# Designing a nanobody against a Paenalcaligenes HIT domain protein

How does a binder grip a surface where greasy side chains lie among charged and polar ones? This site, built from helices and loops of a HIT domain-containing protein from Paenalcaligenes, poses that problem. Covering its leucines and tyrosines can pay, but burying its charges without partners is costly.

Target, possibly one domain of the full protein: MFELHPALQADTFFLGQLELCDVLLNNNSSYLWVILVPRRAEIREIYELSLTDQQQLMMECSHVSEKLARYSTANKMNLAAFGNQVPQLHLHIIARHHVDPAWPQPAWLNLATQPYERQKAQALLQDLRQLLGV

Starting nanobody: QVQLVESGGGLVQPGGSLRLSCAASRSIDSINAMGWYRQAPGKERESVASHVVGLPPLYADSVKGRFTISRDNAKNTVYLQMNSLKPEDTAVYYCTTYDKGLNEHSWGQGTQVTVSS

Numbering is sequential along each chain, with no antibody scheme applied. All structures, and all verdicts on binding, are computed rather than measured. Each round makes replacements in the reference, the best design so far, and is compared with it.

## Round 1

Problem: What do the binder replacements Asn32Lys and Ala33Leu in CDR1, with Tyr59Asn in CDR2, do together?

Solution: Predicted affinity falls sharply, and the reference stays. In it, Asn32 lies against target Tyr71 and hydrogen-bonds to its backbone, Ala33 rests on target Ser72, and Tyr59 only grazes target Val99. The variant cannot be placed reliably. Longer side chains may crowd the target helix, but no replacement is tested alone.

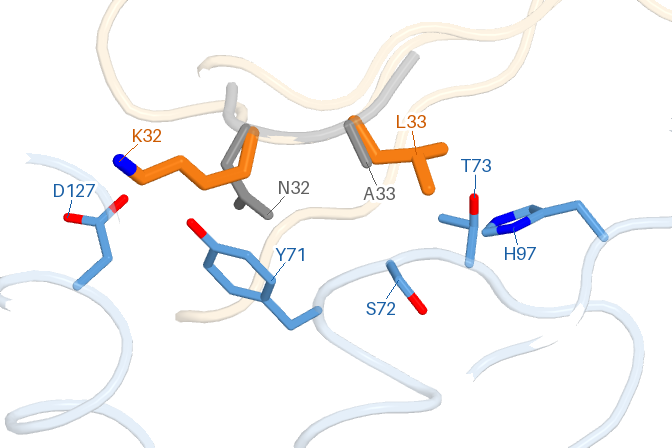
Asn32Lys and Ala33Leu, laid onto the earlier pose near target Tyr71, Ser72 and Asp127, with old side chains gray, new ones orange and target residues blue. Here and below, any dashes link polar atoms that lie close in one sampled model; only those that persist from model to model count as bonds in the text.

## Round 2

Problem: How does Leu58Phe in CDR2 fare?

Solution: It is predicted to impair binding and is dropped. Leu58 sits against target Val99 and Asp100. Phenylalanine keeps Val99 but trades Asp100 for Ser30 and Pro101. A flat, rigid ring may suit these loops less well than branched leucine.

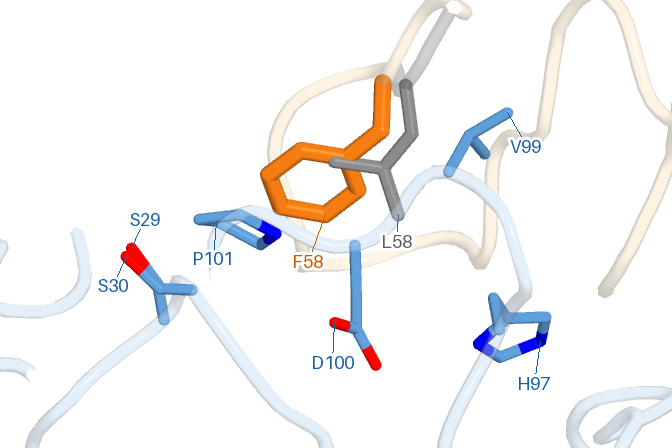
Leu58Phe beside target Ser30, Val99, Asp100 and Pro101.

## Round 3

Problem: What follows from Gly54Asn, also in CDR2?

Solution: Predicted affinity rises, and this variant becomes the reference. Glycine hardly reaches target Tyr116 and Lys120, whereas asparagine settles against Lys120. Next door, binder Leu55 leaves target Ser29 and gains Leu124. A modest polar side chain suits a lysine's surroundings, and the new leucine pairing may also help.

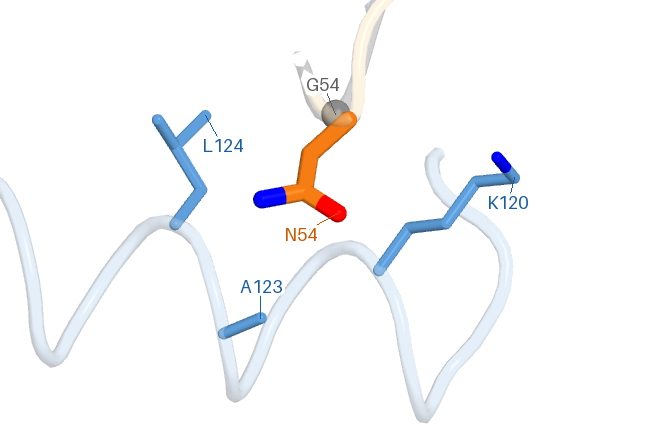
Gly54Asn near target Lys120, Ala123 and Leu124.

## Round 4

Problem: What happens when Tyr59Ala removes a ring from CDR2?

Solution: Predicted affinity is about the same, so the reference is kept. Both side chains merely brush target Val99, suggesting that the ring contributes little. Elsewhere, the backbone of binder Asn103 loses its hydrogen bond to target Arg70 without evident cost.

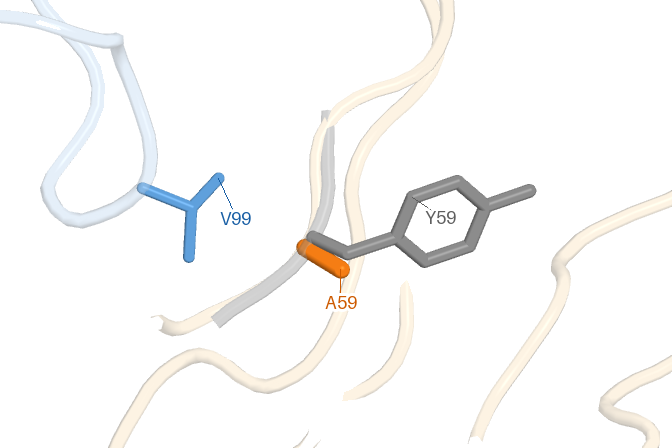
Tyr59Ala with target Val99.

## Round 5

Problem: Asn103Glu puts an acid in CDR3. How does the model respond?

Solution: Predicted affinity is higher, and Glu103 is carried forward. Asn103 hydrogen-bonds to target Arg70, including through its backbone, yet glutamate makes no lasting contact. The contacts therefore do not explain the gain. Longer-range attraction to target Arg70 and Lys67 is one possibility.

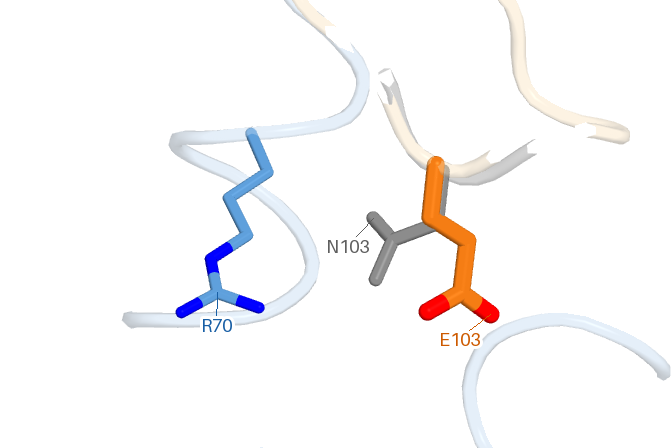
Asn103Glu near target Arg70.

## Round 6

Problem: What is the effect of Lys100Tyr in CDR3?

Solution: The variant is far less likely to bind, by the model, and is set aside. Lys100 forms a salt bridge with target Asp127; tyrosine instead lies against target Tyr71 and Leu131.

Binder Asn54 gains target Ala123 and Leu124, but binder Tyr37 loses its hydrogen bond to Asn75, Leu55 leaves Tyr31, and Tyr98 leaves Tyr71. In this setting, the new packing apparently fails to repay the lost charge pair and the wider rearrangement.

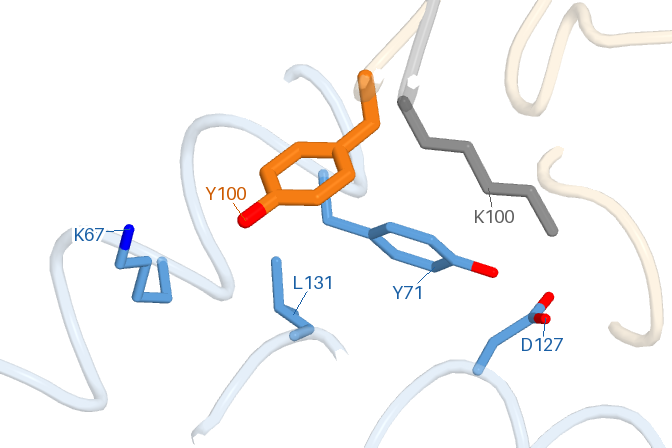
Lys100Tyr among target Lys67, Tyr71, Asp127 and Leu131.

## Round 7

Problem: How do Asn32Ile, Leu55Phe and Tyr98Asp, one in each CDR, fare together?

Solution: Predicted affinity drops steeply, leaving the reference unchanged. No dependable pose emerges. Isoleucine's side chain cannot repeat Asn32's hydrogen bond to target Tyr71. Phenylalanine needs more room than Leu55 among target Tyr31, Leu32, Tyr116 and Leu124. Aspartate replaces the ring that covers target Arg70, Tyr71 and Thr73. Any of these could contribute.

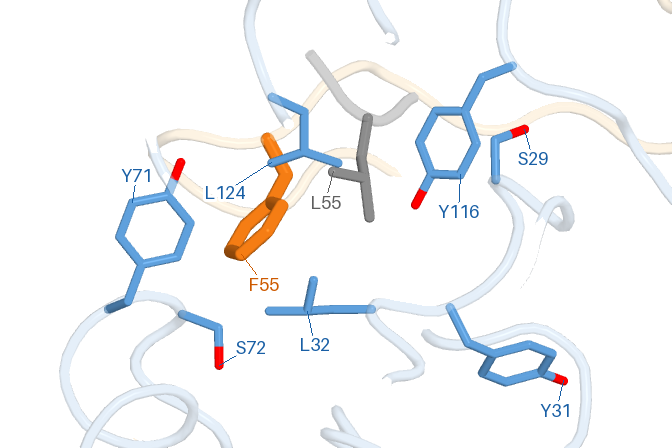
Leu55Phe with target Tyr31, Leu32, Tyr116 and Leu124.

## Round 8

Problem: What comes of Asn32Lys in CDR1 with Ser50Gly and Tyr59Leu in CDR2?

Solution: The set is predicted to impair binding and is not kept. Lys32 still touches target Tyr71 but gives up the hydrogen bond and forms a salt bridge with target Asp127. Binder Lys100 loses that same partner, so the charge pair seems merely to change hands.

Binder Tyr98 also leaves Tyr71, while Ala33 gains target Thr73. Positions 50 and 59 barely meet the target before or after. The cost cannot be assigned to one replacement.

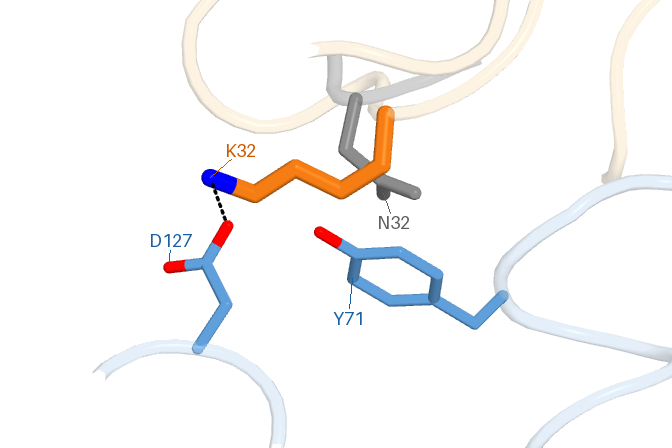
Asn32Lys beside target Tyr71 and Asp127.

## Round 9

Problem: What do Asn54Leu, Leu55Tyr and Tyr59Trp do in CDR2?

Solution: Predicted affinity is lower, and the reference stands. Leu54 moves from target Lys120 to Ala123 and Leu124. Tyr55 keeps leucine's partners, adds target Ser29 and hydrogen-bonds to Tyr116, while Trp59 only skims Val99.

Binder Glu103 gains a salt bridge with target Lys67, but Pro56 loses Ser29. The added bulk may displace the loop, though the contacts give no clear cause. New bonds need not mean a better fit.

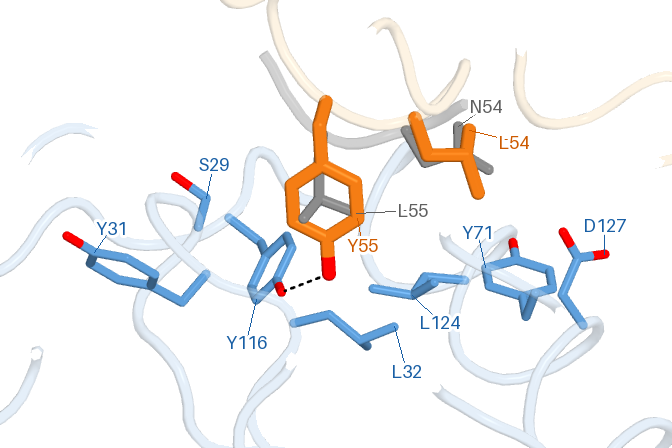
Asn54Leu and Leu55Tyr near target Ser29, Tyr31, Leu32, Tyr116 and Leu124.

## Round 10

Problem: What does the model make of Gly101Arg in CDR3?

Solution: Predicted affinity is essentially unchanged, and the reference is retained. Neither residue has a lasting target contact, so the added charge probably stays in solvent.

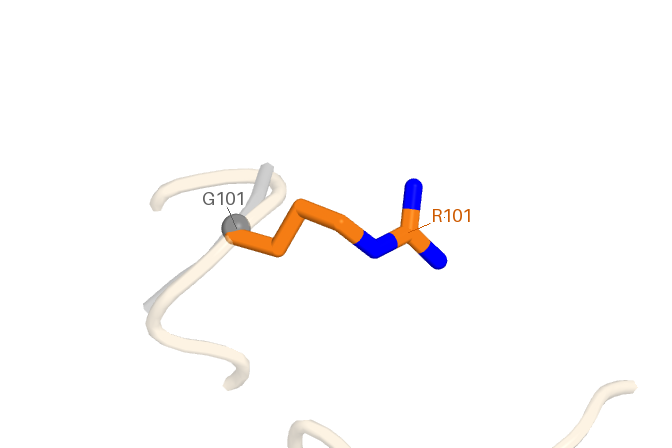
Gly101Arg, with no target residue close enough to be drawn.

## Round 11

Problem: What results from Leu55Phe and Leu58Arg in CDR2, with Lys100Arg in CDR3?

Solution: Predicted affinity is much lower, and all are discarded. The model finds no trustworthy arrangement. A ring replaces Leu55 in the hydrophobic patch around target Leu32, a charge replaces Leu58 on Val99 and Asp100, and a broader cation replaces Lys100 at Asp127. Disturbing both leucines is a plausible cause, but the effects cannot be separated.

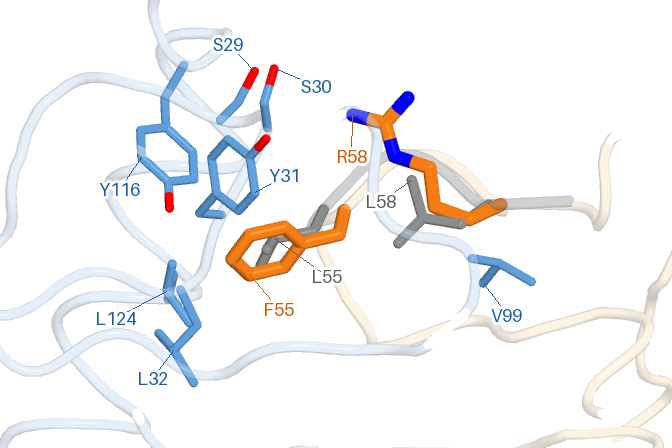
Leu55Phe and Leu58Arg near target Tyr31, Leu32, Val99, Tyr116 and Leu124.

## Round 12

Problem: How does the binder respond to Ala33Leu, Tyr59Phe and Lys100His, spread over its CDRs?

Solution: It is much less likely to bind, by the model, so the reference remains. Again the pose is uncertain. Ala33 lightly touches target Tyr71, Ser72 and Thr73, while Tyr59 is peripheral. Histidine, shorter and mostly neutral, is unlikely to preserve Lys100's salt bridge with target Asp127. Leu33 also appears in round 1, which makes crowding there a suspicion, though an untested one.

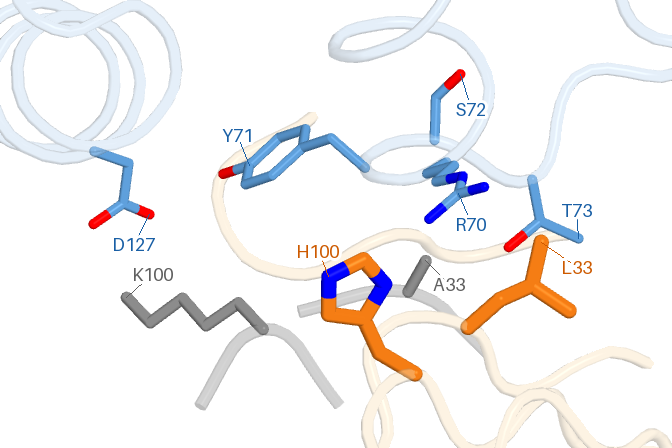
Ala33Leu and Lys100His near target Tyr71, Ser72, Thr73 and Asp127.

## Round 13

Problem: What happens when Leu55Ile swaps isomers in CDR2?

Solution: Predicted affinity falls, and leucine stays. Isoleucine retains target Leu32 and Leu124 but loses Tyr31 and Tyr116. It branches closer to the backbone, so shape appears to matter here as well as hydrophobicity.

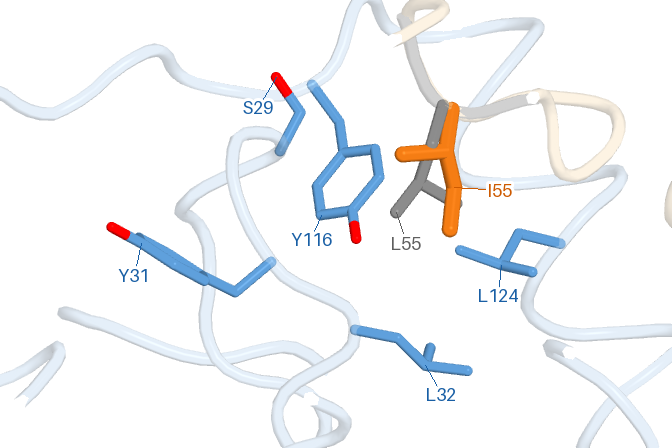
Leu55Ile among target Tyr31, Leu32, Tyr116 and Leu124.

## Round 14

Problem: What follows from Asp99Met in CDR3?

Solution: Predicted affinity holds about level, and the replacement is not adopted. Neither side chain steadily engages the target. Elsewhere, binder Asn32 switches its hydrogen bond from target Tyr71 to Asp127, and Ser50 packs against and hydrogen-bonds to His97. Binder Lys100 loses packing on Asp127, and His105 leaves Arg70. These shifts seem to cancel.

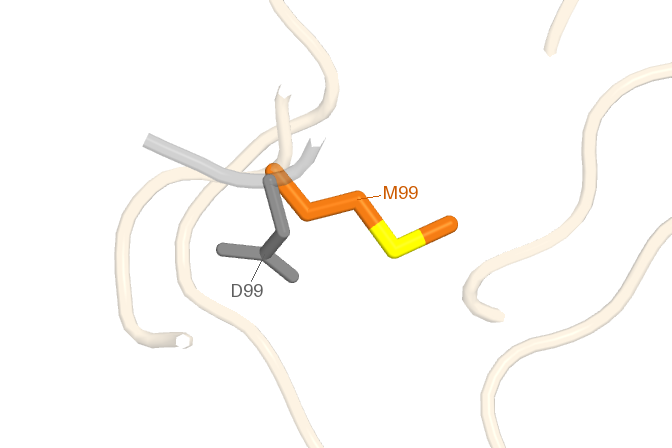
Asp99Met, with no target residue near enough to show.

## Round 15

Problem: What do Ala33Val in CDR1, Pro56Ala in CDR2 and Lys100Tyr in CDR3 do together?

Solution: They are predicted to improve binding, and all enter the new reference. Val33 packs against target Ser72, which alanine only brushes. Ala56 stays on target Ser29 and adds a backbone-to-backbone hydrogen bond, plausibly using the amide hydrogen that proline lacks. Tyr100 gives up the Asp127 salt bridge and covers target Arg70, Tyr71 and Leu131.

Binder Glu103 now forms a salt bridge with Arg70, Asn54 gains Leu124, and Leu58 gains Ser30. Binder Tyr37 loses its bond to Asn75, and Tyr98 leaves Arg70 and Tyr71.

Lys100Tyr alone fares far worse in round 6, so its companions change the outcome. They may seat the binder in a way that accommodates the ring, but neither is tested separately.

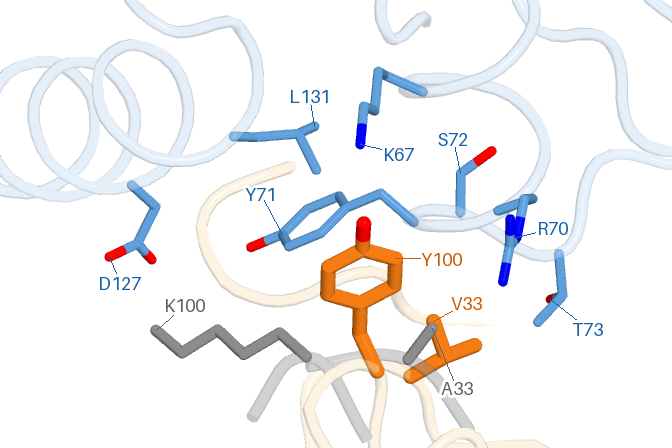
Ala33Val and Lys100Tyr near target Arg70, Tyr71, Ser72, Asp127 and Leu131.

## Round 16

Problem: How does Tyr98Phe, which removes a hydroxyl from CDR3, fare?

Solution: The model predicts no appreciable change in binding, and Tyr98 is retained. Either ring rests on target Thr73, so the hydroxyl appears dispensable.

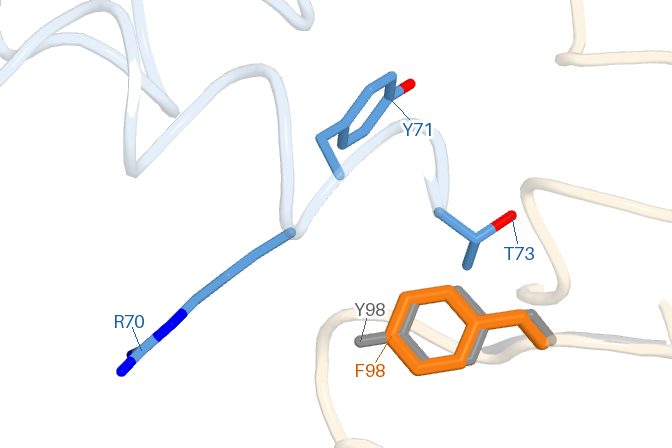
Tyr98Phe beside target Arg70, Tyr71 and Thr73.

## Round 17

Problem: What is the effect of Leu55Ser in CDR2?

Solution: The variant is less likely to bind, by the model, and is not carried forward. Leucine nestles among target Tyr31, Leu32, Tyr116 and Leu124, whereas serine only grazes Ser29, Tyr116 and Leu124. A small polar group presumably leaves this greasy patch unfilled.

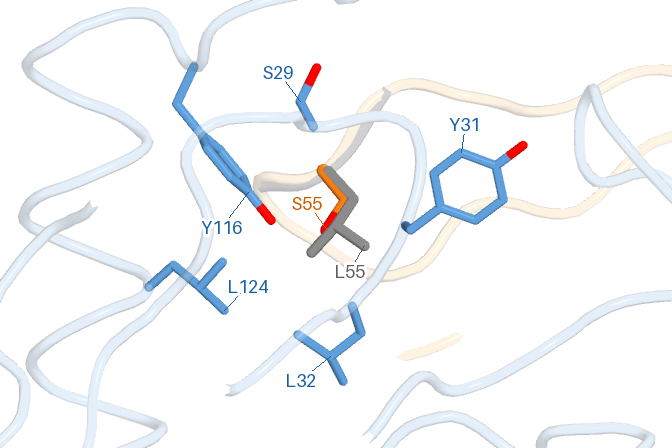
Leu55Ser among target Ser29, Tyr31, Leu32, Tyr116 and Leu124.

## Round 18

Problem: What comes of Tyr59Arg in CDR2?

Solution: Predicted affinity stays roughly where it is, as does the reference. Arginine, like tyrosine, scarcely meets target Val99, and binder Leu58 loses target Ser30 with little consequence. Together with round 4, this suggests a tolerant position at the rim.

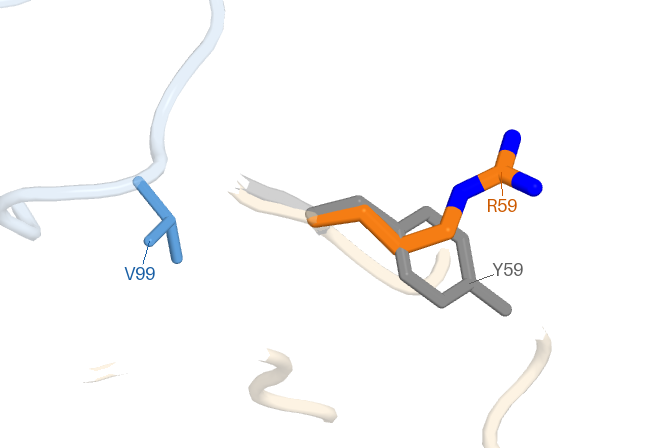
Tyr59Arg with target Val99.

## What the target wants

The best design comes from round 15 and carries Ala33Val, Gly54Asn, Pro56Ala, Lys100Tyr and Asn103Glu. Its predicted affinity is far higher than the starting design's, and its interface is modelled with confidence.

Final nanobody: QVQLVESGGGLVQPGGSLRLSCAASRSIDSINVMGWYRQAPGKERESVASHVVNLAPLYADSVKGRFTISRDNAKNTVYLQMNSLKPEDTAVYYCTTYDYGLEEHSWGQGTQVTVSS

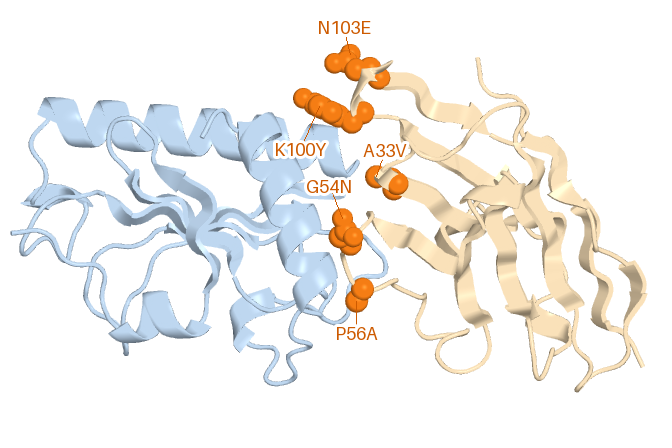
The whole final complex, with the target pale blue, the binder pale orange and side chains that differ from the start as orange spheres.

In CDR2, the predictions favor leucine at binder position 55, among target Tyr31, Leu32, Tyr116 and Leu124, and at 58, against the Val99 loop. They favor asparagine over glycine at 54, beside target Lys120.

Along the target's stretch from Arg70 to Thr73, the favored design keeps Asn32 hydrogen-bonded to the Tyr71 backbone, Val52 on Ser72, and His105 and an aromatic ring at 98 on Thr73. Glutamate at 103 pairs with Arg70. Val33, Ala56 and Tyr100 are favored as a set, supplying compact packing on Ser72, a backbone bond to Ser29 and a ring against Tyr71 and Leu131. Positions 59, 99 and 101 tolerate the single replacements tried.

The predictions argue against isoleucine or serine at 55, phenylalanine at 58, and exchanging Lys100 for tyrosine without its companions. Rings at 55, leucine at 33 and replacements of Asn32 also warrant caution, although they fare poorly only in combinations and are never tested alone.